Mutations in a nanobody against a Brumimicrobium DUF2147 domain-containing protein

The nanobody covered a surface of strands and adjoining loops on a DUF2147 domain-containing protein from Brumimicrobium, where aromatic side chains lay beside arginines and aspartates. All structures and outcomes were predicted by computation, and none was tested experimentally.

Target sequence: MMSFFTFSQSIEGVWETYDDDSGELKSEVKIYIKNGKLYGKIIELHNLDVPLKDALCYLCTDYRKDKHVIGMEIITGLKKSGNDWKADDALLDPNNGKLYDATFWLINDDKLAVRGYVGWFFRTQYWVRK

Starting nanobody: QVQLVESGGGLVQPGGSLRLSCAASGFTGRIYLMAWFRQAPGKEREGVSWLEIGPDTATYVDSVKDRFTISRHNANNTVYLQMNMLKPEDTAIYYCAAAASSGRNSPFGGTVYWGQGTQVTVSS

Computed backbone of the complex, before any changes:
């Protein structure tokens, strides 16, 4: 039986995200591949400053405006390019409603690099597999 | 008051070396990226190197890779650009830039600040 399972090497799964300033657990994001493209939805929020019912994307400017952040697609249609997944305007920050160009890549099976861009400048977050 | 102050520019022969410094002060937000850009006469400003503050991960454009090294002094917001094997094509005004978070609302965005620049001239 010569079955090579690459699923443990897959970017798919549930990833924990952390606040850049406090270091606290912020959310859980489910990442999945659909039609060869990468998508992600927030499935859980942690350490909220507001009641859960008020966790809406007030500052979004597209179809996500005033929608609840839990269940919201924030990673939309990244394409595989070598070891990376990339797309323009593909990463939403529900806190400010802005879309960023993004590059995702696995550091290892349990650590995901998530880079957002504004022009020539960027910031990388590291998400941890749940 | 936010300041970025570059130093270390000058005139150098081809094949020589220079070390640029950029000292950042007066920031109220957390600096998460410092970078070097350059602008040659008659050309647009272009990126050279980036350093993510914290992990200290360095990125370079291909034309300077293996010749230039970006680094920082531990615990300071001072970055350096070590420039080796300099070529006439490296002649430019070199600018330091910093991206800083303005708060919890902008994890991937922020304000970009620029220094005044320091001249690097590579000529025999």
């Amino acid at each position: 039986m010569m079955s090579f399972f690459t699923f443990s090497q897959s970017i798919e799964g549930v990833w924990e995200t952390y606040d850049d300033d406090s270091g606290e657990l912020k959310s859980e994001v489910k990442i999945y591949i659909k039609n060869g493209k990468l998508y992600g939805k927030i499935i859980e929020l942690h350490n909220l400053d507001v009641p859960l019912k008020d966790a809406l994307c007030y500052l979004c400017t597209d179809y996500r405006k005033d929608k609840h952040v839990i269940g919201m697609e924030i990673i939309t249609g990244l394409k595989k390019s070598g070891n990376d997944w990339k797309a323009d305007d593909a990463l939403l920050d529900p806190n400010n409603g802005k879309l960023y160009d993004a590059t995702f890549w696995l550091i290892n099976d349990d650590k995901l690099a998530v880079r957002g861009y504004v022009g020539w400048f960027f910031r990388t977050q590291y998400w941890v597999r749940k | 008051q936010v300041q970025l102050v570059e130093s270390g520019g000058g005139l150098v022969q081809p094949g020589g070396s220079l070390r640029l410094s950029c000292a950042a002060s007066g920031f109220t937000g957390r600096i998460y990226l410092m970078a070097w850009f350059r602008q040659a006469p008659g050309k647009e400003r272009e990126g050279v190197s980036w350093l993510e503050i914290g992990p200290d991960t360095a990125t370079y454009v291909d034309s300077v890779k293996d010749r230039f090294t970006i680094s920082r002094h531990n615990a300071n917001n001072t970055v350096y650009l070590q420039m080796n094997m300099l070529k006439p094509e490296d002649t430019a005004i070199y600018y330091c830039a910093a991206a800083a978070s303005s708060g919890r609302n902008s994890p991937f965005g922020g304000t970009v600040y620029w220094g005044q620049g320091t001249q690097v001239t590579v000529s025999s």

Residues were numbered sequentially along each chain, without an antibody numbering scheme. Every mutation was in the nanobody, and each mutant was built from and compared with the reference, the best design up to that point.

1. Leu33→Phe/Arg104→Lys. Leu33 in CDR1 lay against target Phe121 and Phe122, while Arg104 in CDR3 grazed target Asp21, Asp49 and Asn95. Predicted binding was much weaker. No reliable binding geometry emerged; a phenyl ring may have been too bulky beside the two target rings.

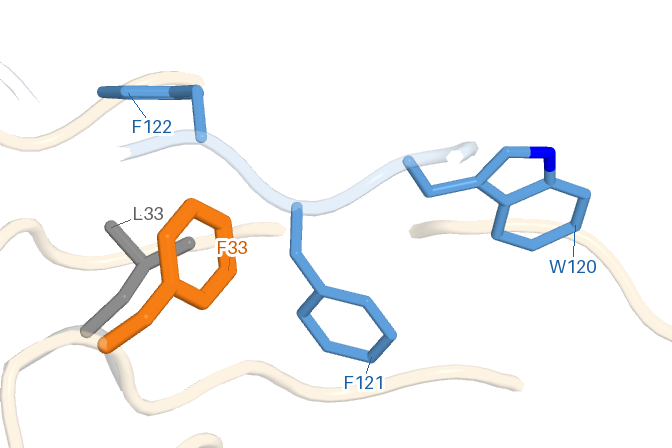
Leu33→Phe near target Trp120, Phe121 and Phe122, with the old side chain gray, the new one orange and target residues blue. Here and below, any dashes link polar atoms that lie close in one sampled model; some don't hold up in repeat predictions, and the text doesn't count them.

2. Tyr32→Trp/Ser101→Arg/Gly109→Asp. Tyr32 in CDR1 rested on target Arg123. In CDR3, Ser101 brushed target Asp21 and Arg123, and Gly109 brushed target Tyr100. The mutant underperformed in silico. Trp32 added target Phe122, and Arg101 and Asp109 formed salt bridges with target Asp21 and Lys98, respectively. These gains may not have offset the lost packing of binder Trp50 against target Trp120 and binder Pro107 against target Asp93.

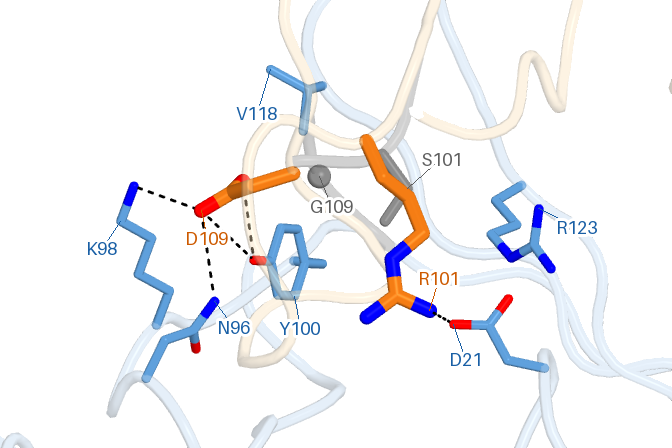
Gly109→Asp and Ser101→Arg with target Asp21, Asn96, Lys98, Tyr100 and Arg123.

3. Ala99→Gly/Arg104→Lys. Both CDR3 residues made only glancing contacts, Ala99 with target Phe121 and Arg104 with target Asp21, Asp49 and Asn95. The predicted effect was negative. Gly99 still skimmed Phe121, and Lys104 had no stable partner. Polar contacts appeared elsewhere, so the contacts did not readily explain the decline.

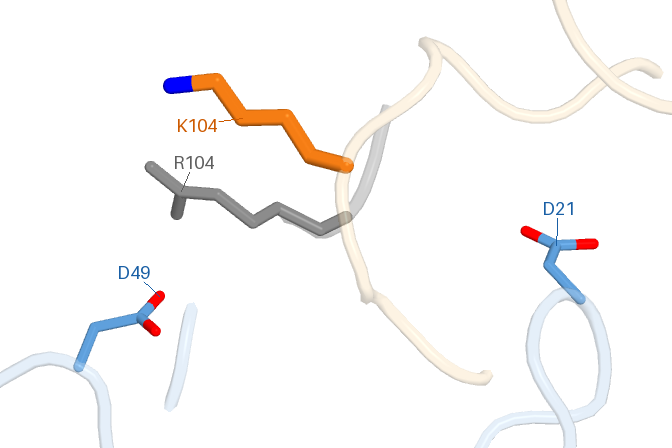
Arg104→Lys with target Asp21 and Asp49.

4. Pro107→Ser/Val112→Ile. In CDR3, Pro107 leaned on target Asp93 and hydrogen-bonded through its backbone to target Arg123, while Val112 met target Phe121. The pair was predicted to stabilize the complex and became the reference. Ser107 kept the backbone bond, Ile112 kept Phe121, and binder Phe108 reached target Arg115. Removing the proline may have let the loop settle, although neither mutation was tested alone.

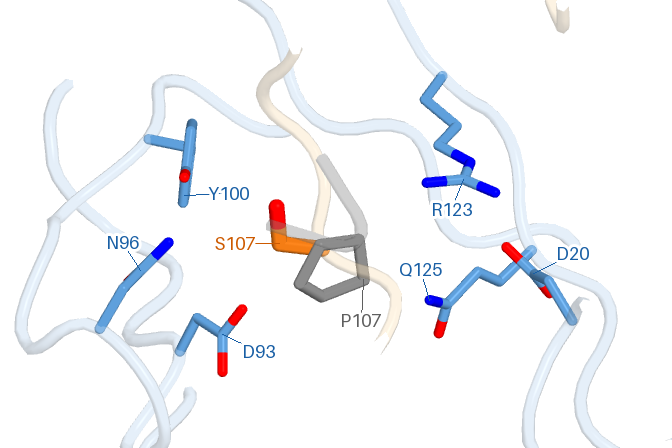
Pro107→Ser among target Asp93, Asn96, Tyr100, Arg123 and Gln125.

5. Leu33→Ala/Ile112→Leu. Both original side chains contacted target Phe121, and Leu33 also contacted Phe122. The mutations were predicted to destabilize the complex severely. The mutant could not be placed with confidence. Together with mutant 1, this suggested a need for medium size at position 33, though the altered branching at 112 may have contributed.

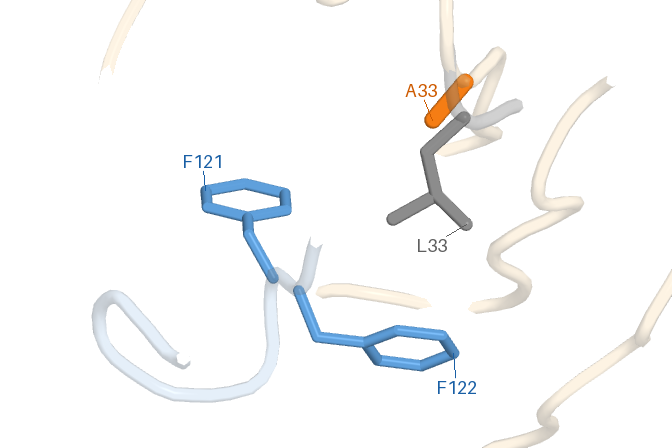
Leu33→Ala beside target Phe121 and Phe122.

6. Tyr32→Val/Ser106→Val. Tyr32 lay along target Arg123, and Ser106 in CDR3 sat against target Asp20. This mutant underperformed by a wide margin in silico. Its placement was uncertain. Valine offered neither a flat ring for the arginine nor a hydroxyl for the polar surroundings, and either loss could have mattered.

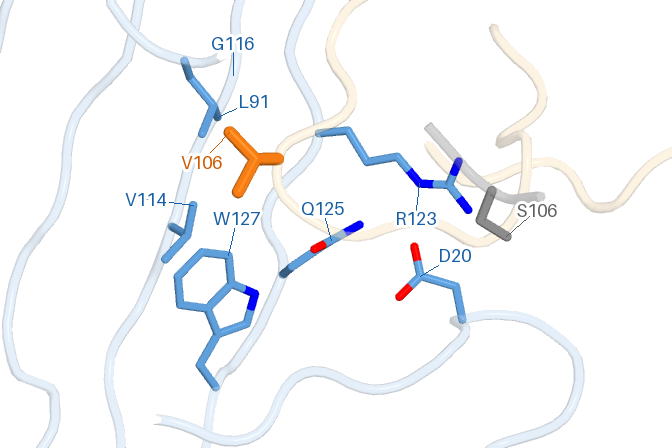
Ser106→Val, laid onto the earlier design's pose, with target Asp20, Leu91, Arg123 and Gln125.

7. Glu52→Gln/Ser107→Val. Glu52 in CDR2 formed a salt bridge with target Arg115, hydrogen-bonded to Thr124 and touched Phe122. The Ser107 backbone bonded to target Arg123. Predicted binding fell sharply. Gln52 hydrogen-bonded to target Arg115, Thr124 and Tyr126, and Val107 added target Asp93 and Gln125. Loss of the charge pair was a plausible cause, as neutral hydrogen bonds may not have replaced it.

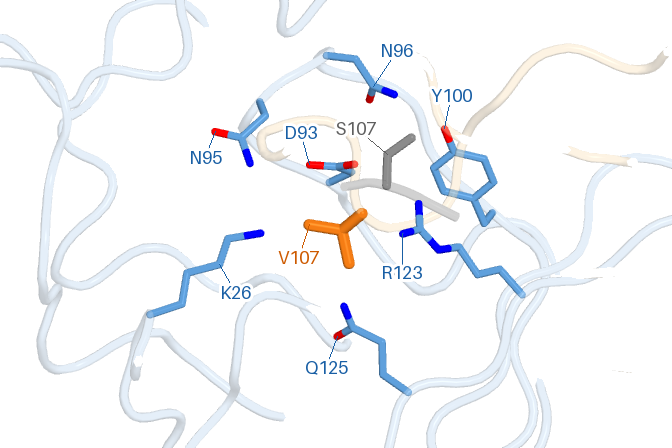
Ser107→Val with target Lys26, Asp93, Arg123 and Gln125.

8. Ser107→Phe/Phe108→Leu. Ser107 bonded to target Arg123, while Phe108 in CDR3 occupied a site that included target Leu91, Tyr100, Val114, Gly116 and Gln125. The change was predicted to weaken binding. Phe107 took over much of that site, and Leu108 shifted toward target Tyr117, Val118 and Phe122. The site thus appeared to attract a ring, but supplying it from the neighboring position may have strained the loop.

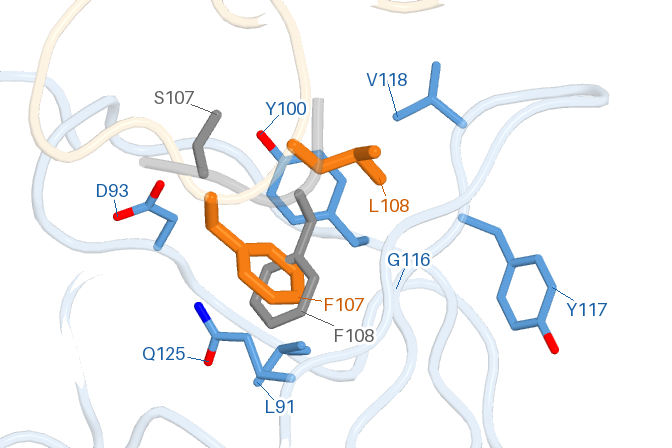
Phe108→Leu and Ser107→Phe with target Leu91, Asp93, Tyr100, Val118 and Gln125.

9. Arg30→Met/Trp50→Met. Arg30 in CDR1 formed salt bridges with target Asp20 and Asp21, despite the nearby like charge of target Arg123. Trp50 in CDR2 contacted target Trp120 and Phe122 and hydrogen-bonded to the Trp120 backbone. The predicted effect was strongly negative. Met30 touched Asp20 and Met50 kept both aromatic neighbors, but the salt bridges and hydrogen bond were gone. Nonpolar contact alone was apparently insufficient.

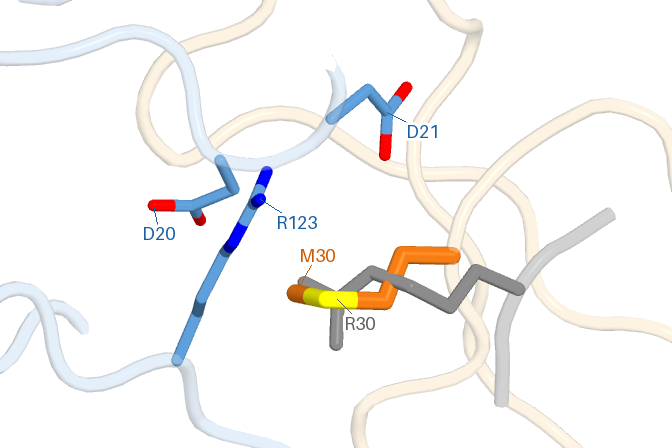
Arg30→Met near target Asp20, Asp21 and Arg123.

10. Leu33→Tyr/Trp50→Ile. The original residues shared target Phe122, with Leu33 also meeting Phe121 and Trp50 engaging Trp120. The substitutions were predicted to weaken binding greatly. No dependable arrangement was found. Tyrosine may have crowded position 33, and isoleucine, like methionine, lacked the indole NH needed for a side-chain hydrogen bond.

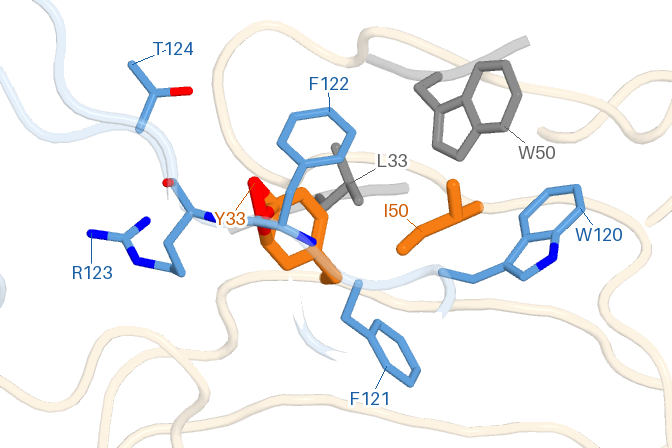
Leu33→Tyr and Trp50→Ile along target Trp120, Phe121, Phe122, Arg123 and Thr124.

11. Tyr32→Leu/Ile112→Pro. Tyr32 contacted target Arg123, and Ile112 contacted target Phe121. In silico, the mutant badly underperformed the reference. The modelled complex was too uncertain to interpret. Leucine removed the ring at 32, and proline may have distorted the base of CDR3.

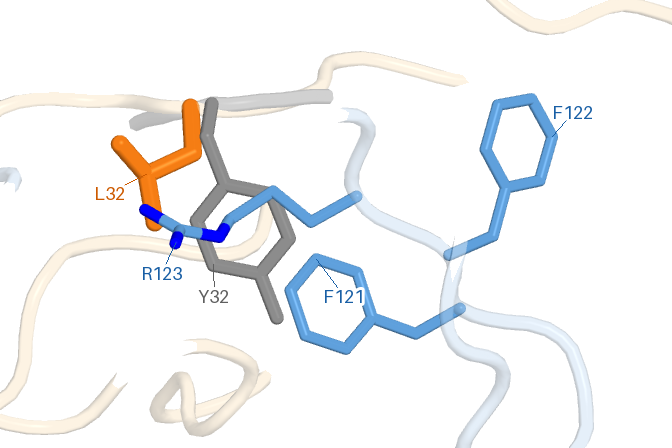
Tyr32→Leu with target Phe121, Phe122 and Arg123.

12. Tyr32→Glu/Glu52→Tyr. Tyr32 lay against target Arg123, while Glu52 engaged target Arg115, Phe122 and Thr124. A large destabilization of the complex was predicted. No credible binding mode remained. An acid near Arg123 seemingly could not compensate for removing both the ring at 32 and the charge at 52.

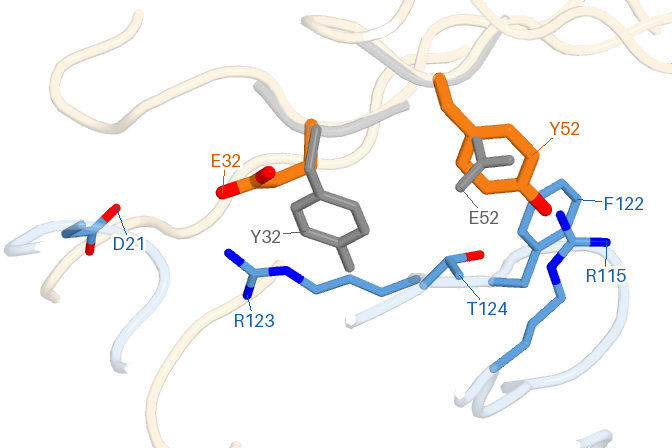
Glu52→Tyr and Tyr32→Glu, laid onto the earlier design's pose, with target Asp21, Arg115, Phe122, Arg123 and Thr124.

13. Ser106→Tyr/Gly109→Leu. Ser106 touched target Asp20, and Gly109 only skirted target Tyr100 and Val118. Binding was predicted to be far weaker. Tyr106 made a backbone hydrogen bond to target Asn96, and Leu109 spread over target Tyr117, Val118, Phe121, Phe122 and Arg123. The added contacts did not explain the result; the loop may have needed small residues at one or both positions.

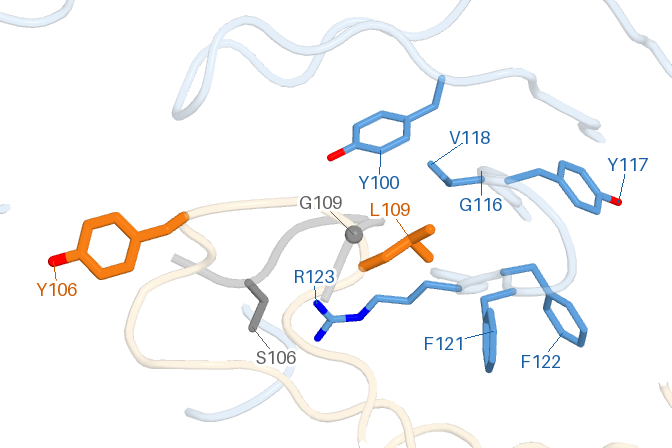
Gly109→Leu and Ser106→Tyr with target Tyr117, Val118, Phe121, Phe122 and Arg123.

14. Asn105→Gly/Gly110→Leu. In CDR3, Asn105 rested against target Asn95, and Gly110 had no consistent partner. The mutant outperformed the reference in silico and replaced it. The Gly105 backbone hydrogen-bonded to target Lys26, and Leu110 covered target Val118, Phe121, Phe122 and Arg123. Binder Tyr32 also gained hydrogen bonds to target Asp20 and Arg123. Leucine reached nearly the same patch as in mutant 13, perhaps now without disturbing the loop, though Gly105 may have shared the credit.

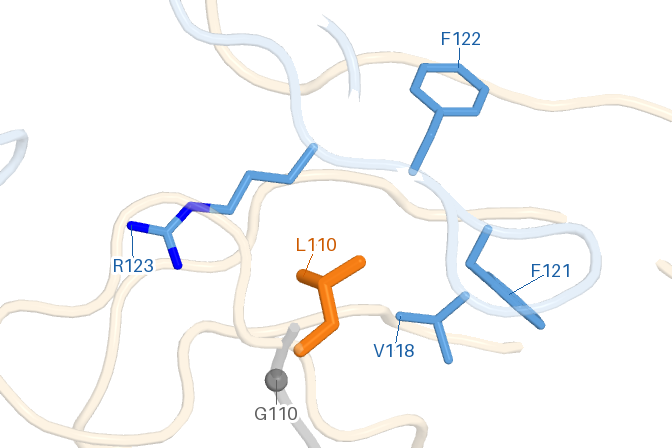
Gly110→Leu beside target Val118, Phe121, Phe122 and Arg123.

15. Ala99→Leu/Gly105→Leu. Ala99 now sat against target Phe121, and the Gly105 backbone bonded to target Lys26. The predicted effect was large and negative. Leu99 reached only Phe121, Leu105 had no lasting contact, and binder Tyr32 and Ser106 lost hydrogen bonds to the target. The extra bulk probably displaced the loops.

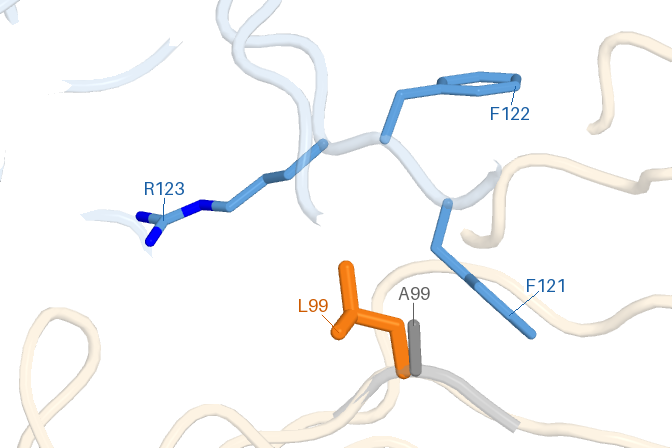
Ala99→Leu with target Phe121, Phe122 and Arg123.

16. Tyr32→Phe/Ser101→Pro/Ile112→Val. Tyr32 touched and hydrogen-bonded to target Asp20 and Arg123, Ser101 grazed Arg123, and Ile112 met target Phe121. Predicted binding was stronger, and this mutant became the reference. Phe32 and Pro101 both lay against Arg123, Val112 retained Phe121, and binder Arg30 gained salt bridges to target Asp20 and Asp21. Losing the hydroxyl may have freed Asp20 for the arginine, and proline may have stiffened CDR3, but the effects were not separated.

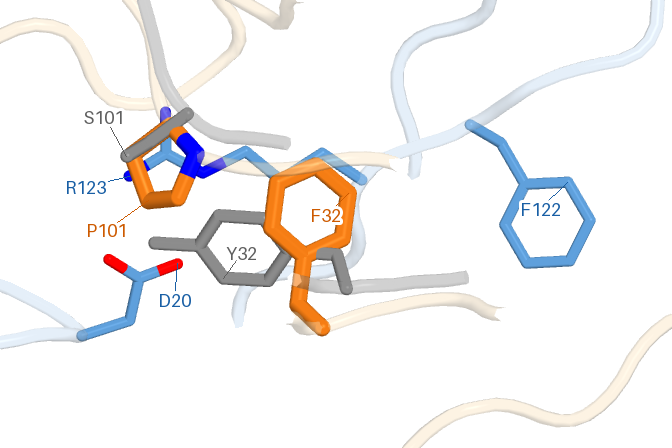
Tyr32→Phe and Ser101→Pro with target Asp20, Phe122 and Arg123.

17. Ser102→His/Arg104→Lys. In CDR3, Ser102 lightly touched target Arg123, and Arg104 formed a salt bridge with target Asp49. Predicted binding was essentially unchanged, and the reference was retained. His102 remained peripheral and Lys104 kept the salt bridge, suggesting that either positive residue served in this background.

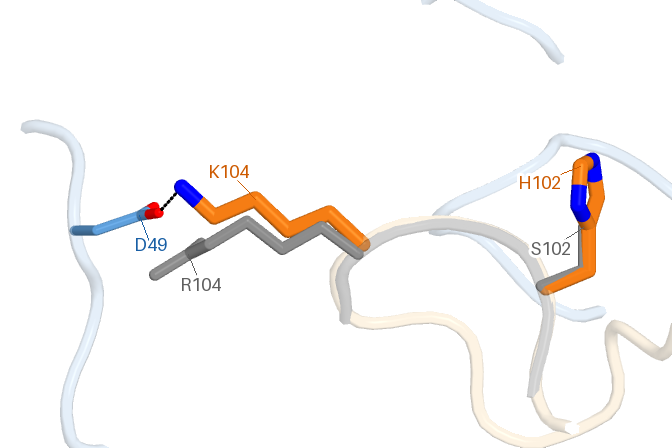
Arg104→Lys and Ser102→His with target Asp49.

Mutant 16 was the best design overall and far outperformed the starting nanobody in silico, with a confidently predicted interface. It carried Tyr32→Phe/Ser101→Pro/Asn105→Gly/Pro107→Ser/Gly110→Leu, with position 112 back at valine.

Final nanobody: QVQLVESGGGLVQPGGSLRLSCAASGFTGRIFLMAWFRQAPGKEREGVSWLEIGPDTATYVDSVKDRFTISRHNANNTVYLQMNMLKPEDTAIYYCAAAAPSGRGSSFGLTVYWGQGTQVTVSS

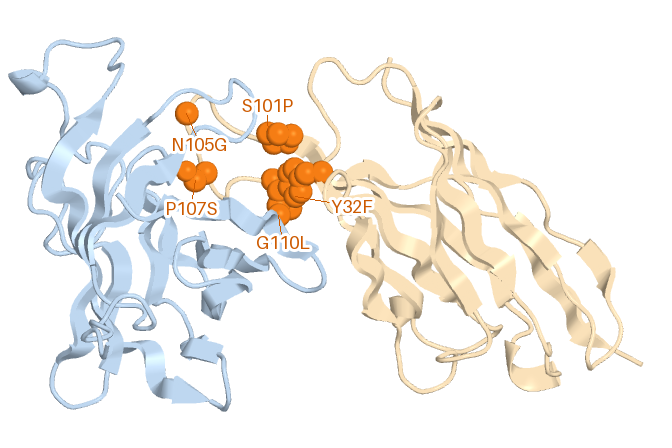
The whole final complex, with the target pale blue, the nanobody pale orange and side chains that differ from the start as orange spheres.

The predictions favored a hydrophobic cover over target Trp120, Phe121 and Phe122, supplied by binder Leu33, Trp50, Leu110 and Val112 together with Ala97 and framework Phe37 and Trp114. They also favored binder Phe108 in the site around target Leu91 and Tyr100, and phenylalanine at 32 with proline at 101 against target Arg123. Complementary charges surrounded this core: binder Glu52 faced target Arg115, binder Arg30 faced target Asp20 and Asp21, and arginine or lysine at 104 faced target Asp49. Small residues at binder positions 105, 106, 107 and 109 hydrogen-bonded, largely through their backbones, to target Lys26, Asp93, Asn96, Arg123 and Gln125.

The predictions disfavored mutants that resized Leu33, removed the ring at 32, replaced Trp50, neutralized Arg30 or Glu52, or added bulk at 99, 105, 106, 107 or 109. Because mutations always came in groups, these preferences remained inferences for any single position. Additional contacts were not enough in themselves, and the favored designs gained them while keeping the aromatic core and the Glu52 salt bridge intact.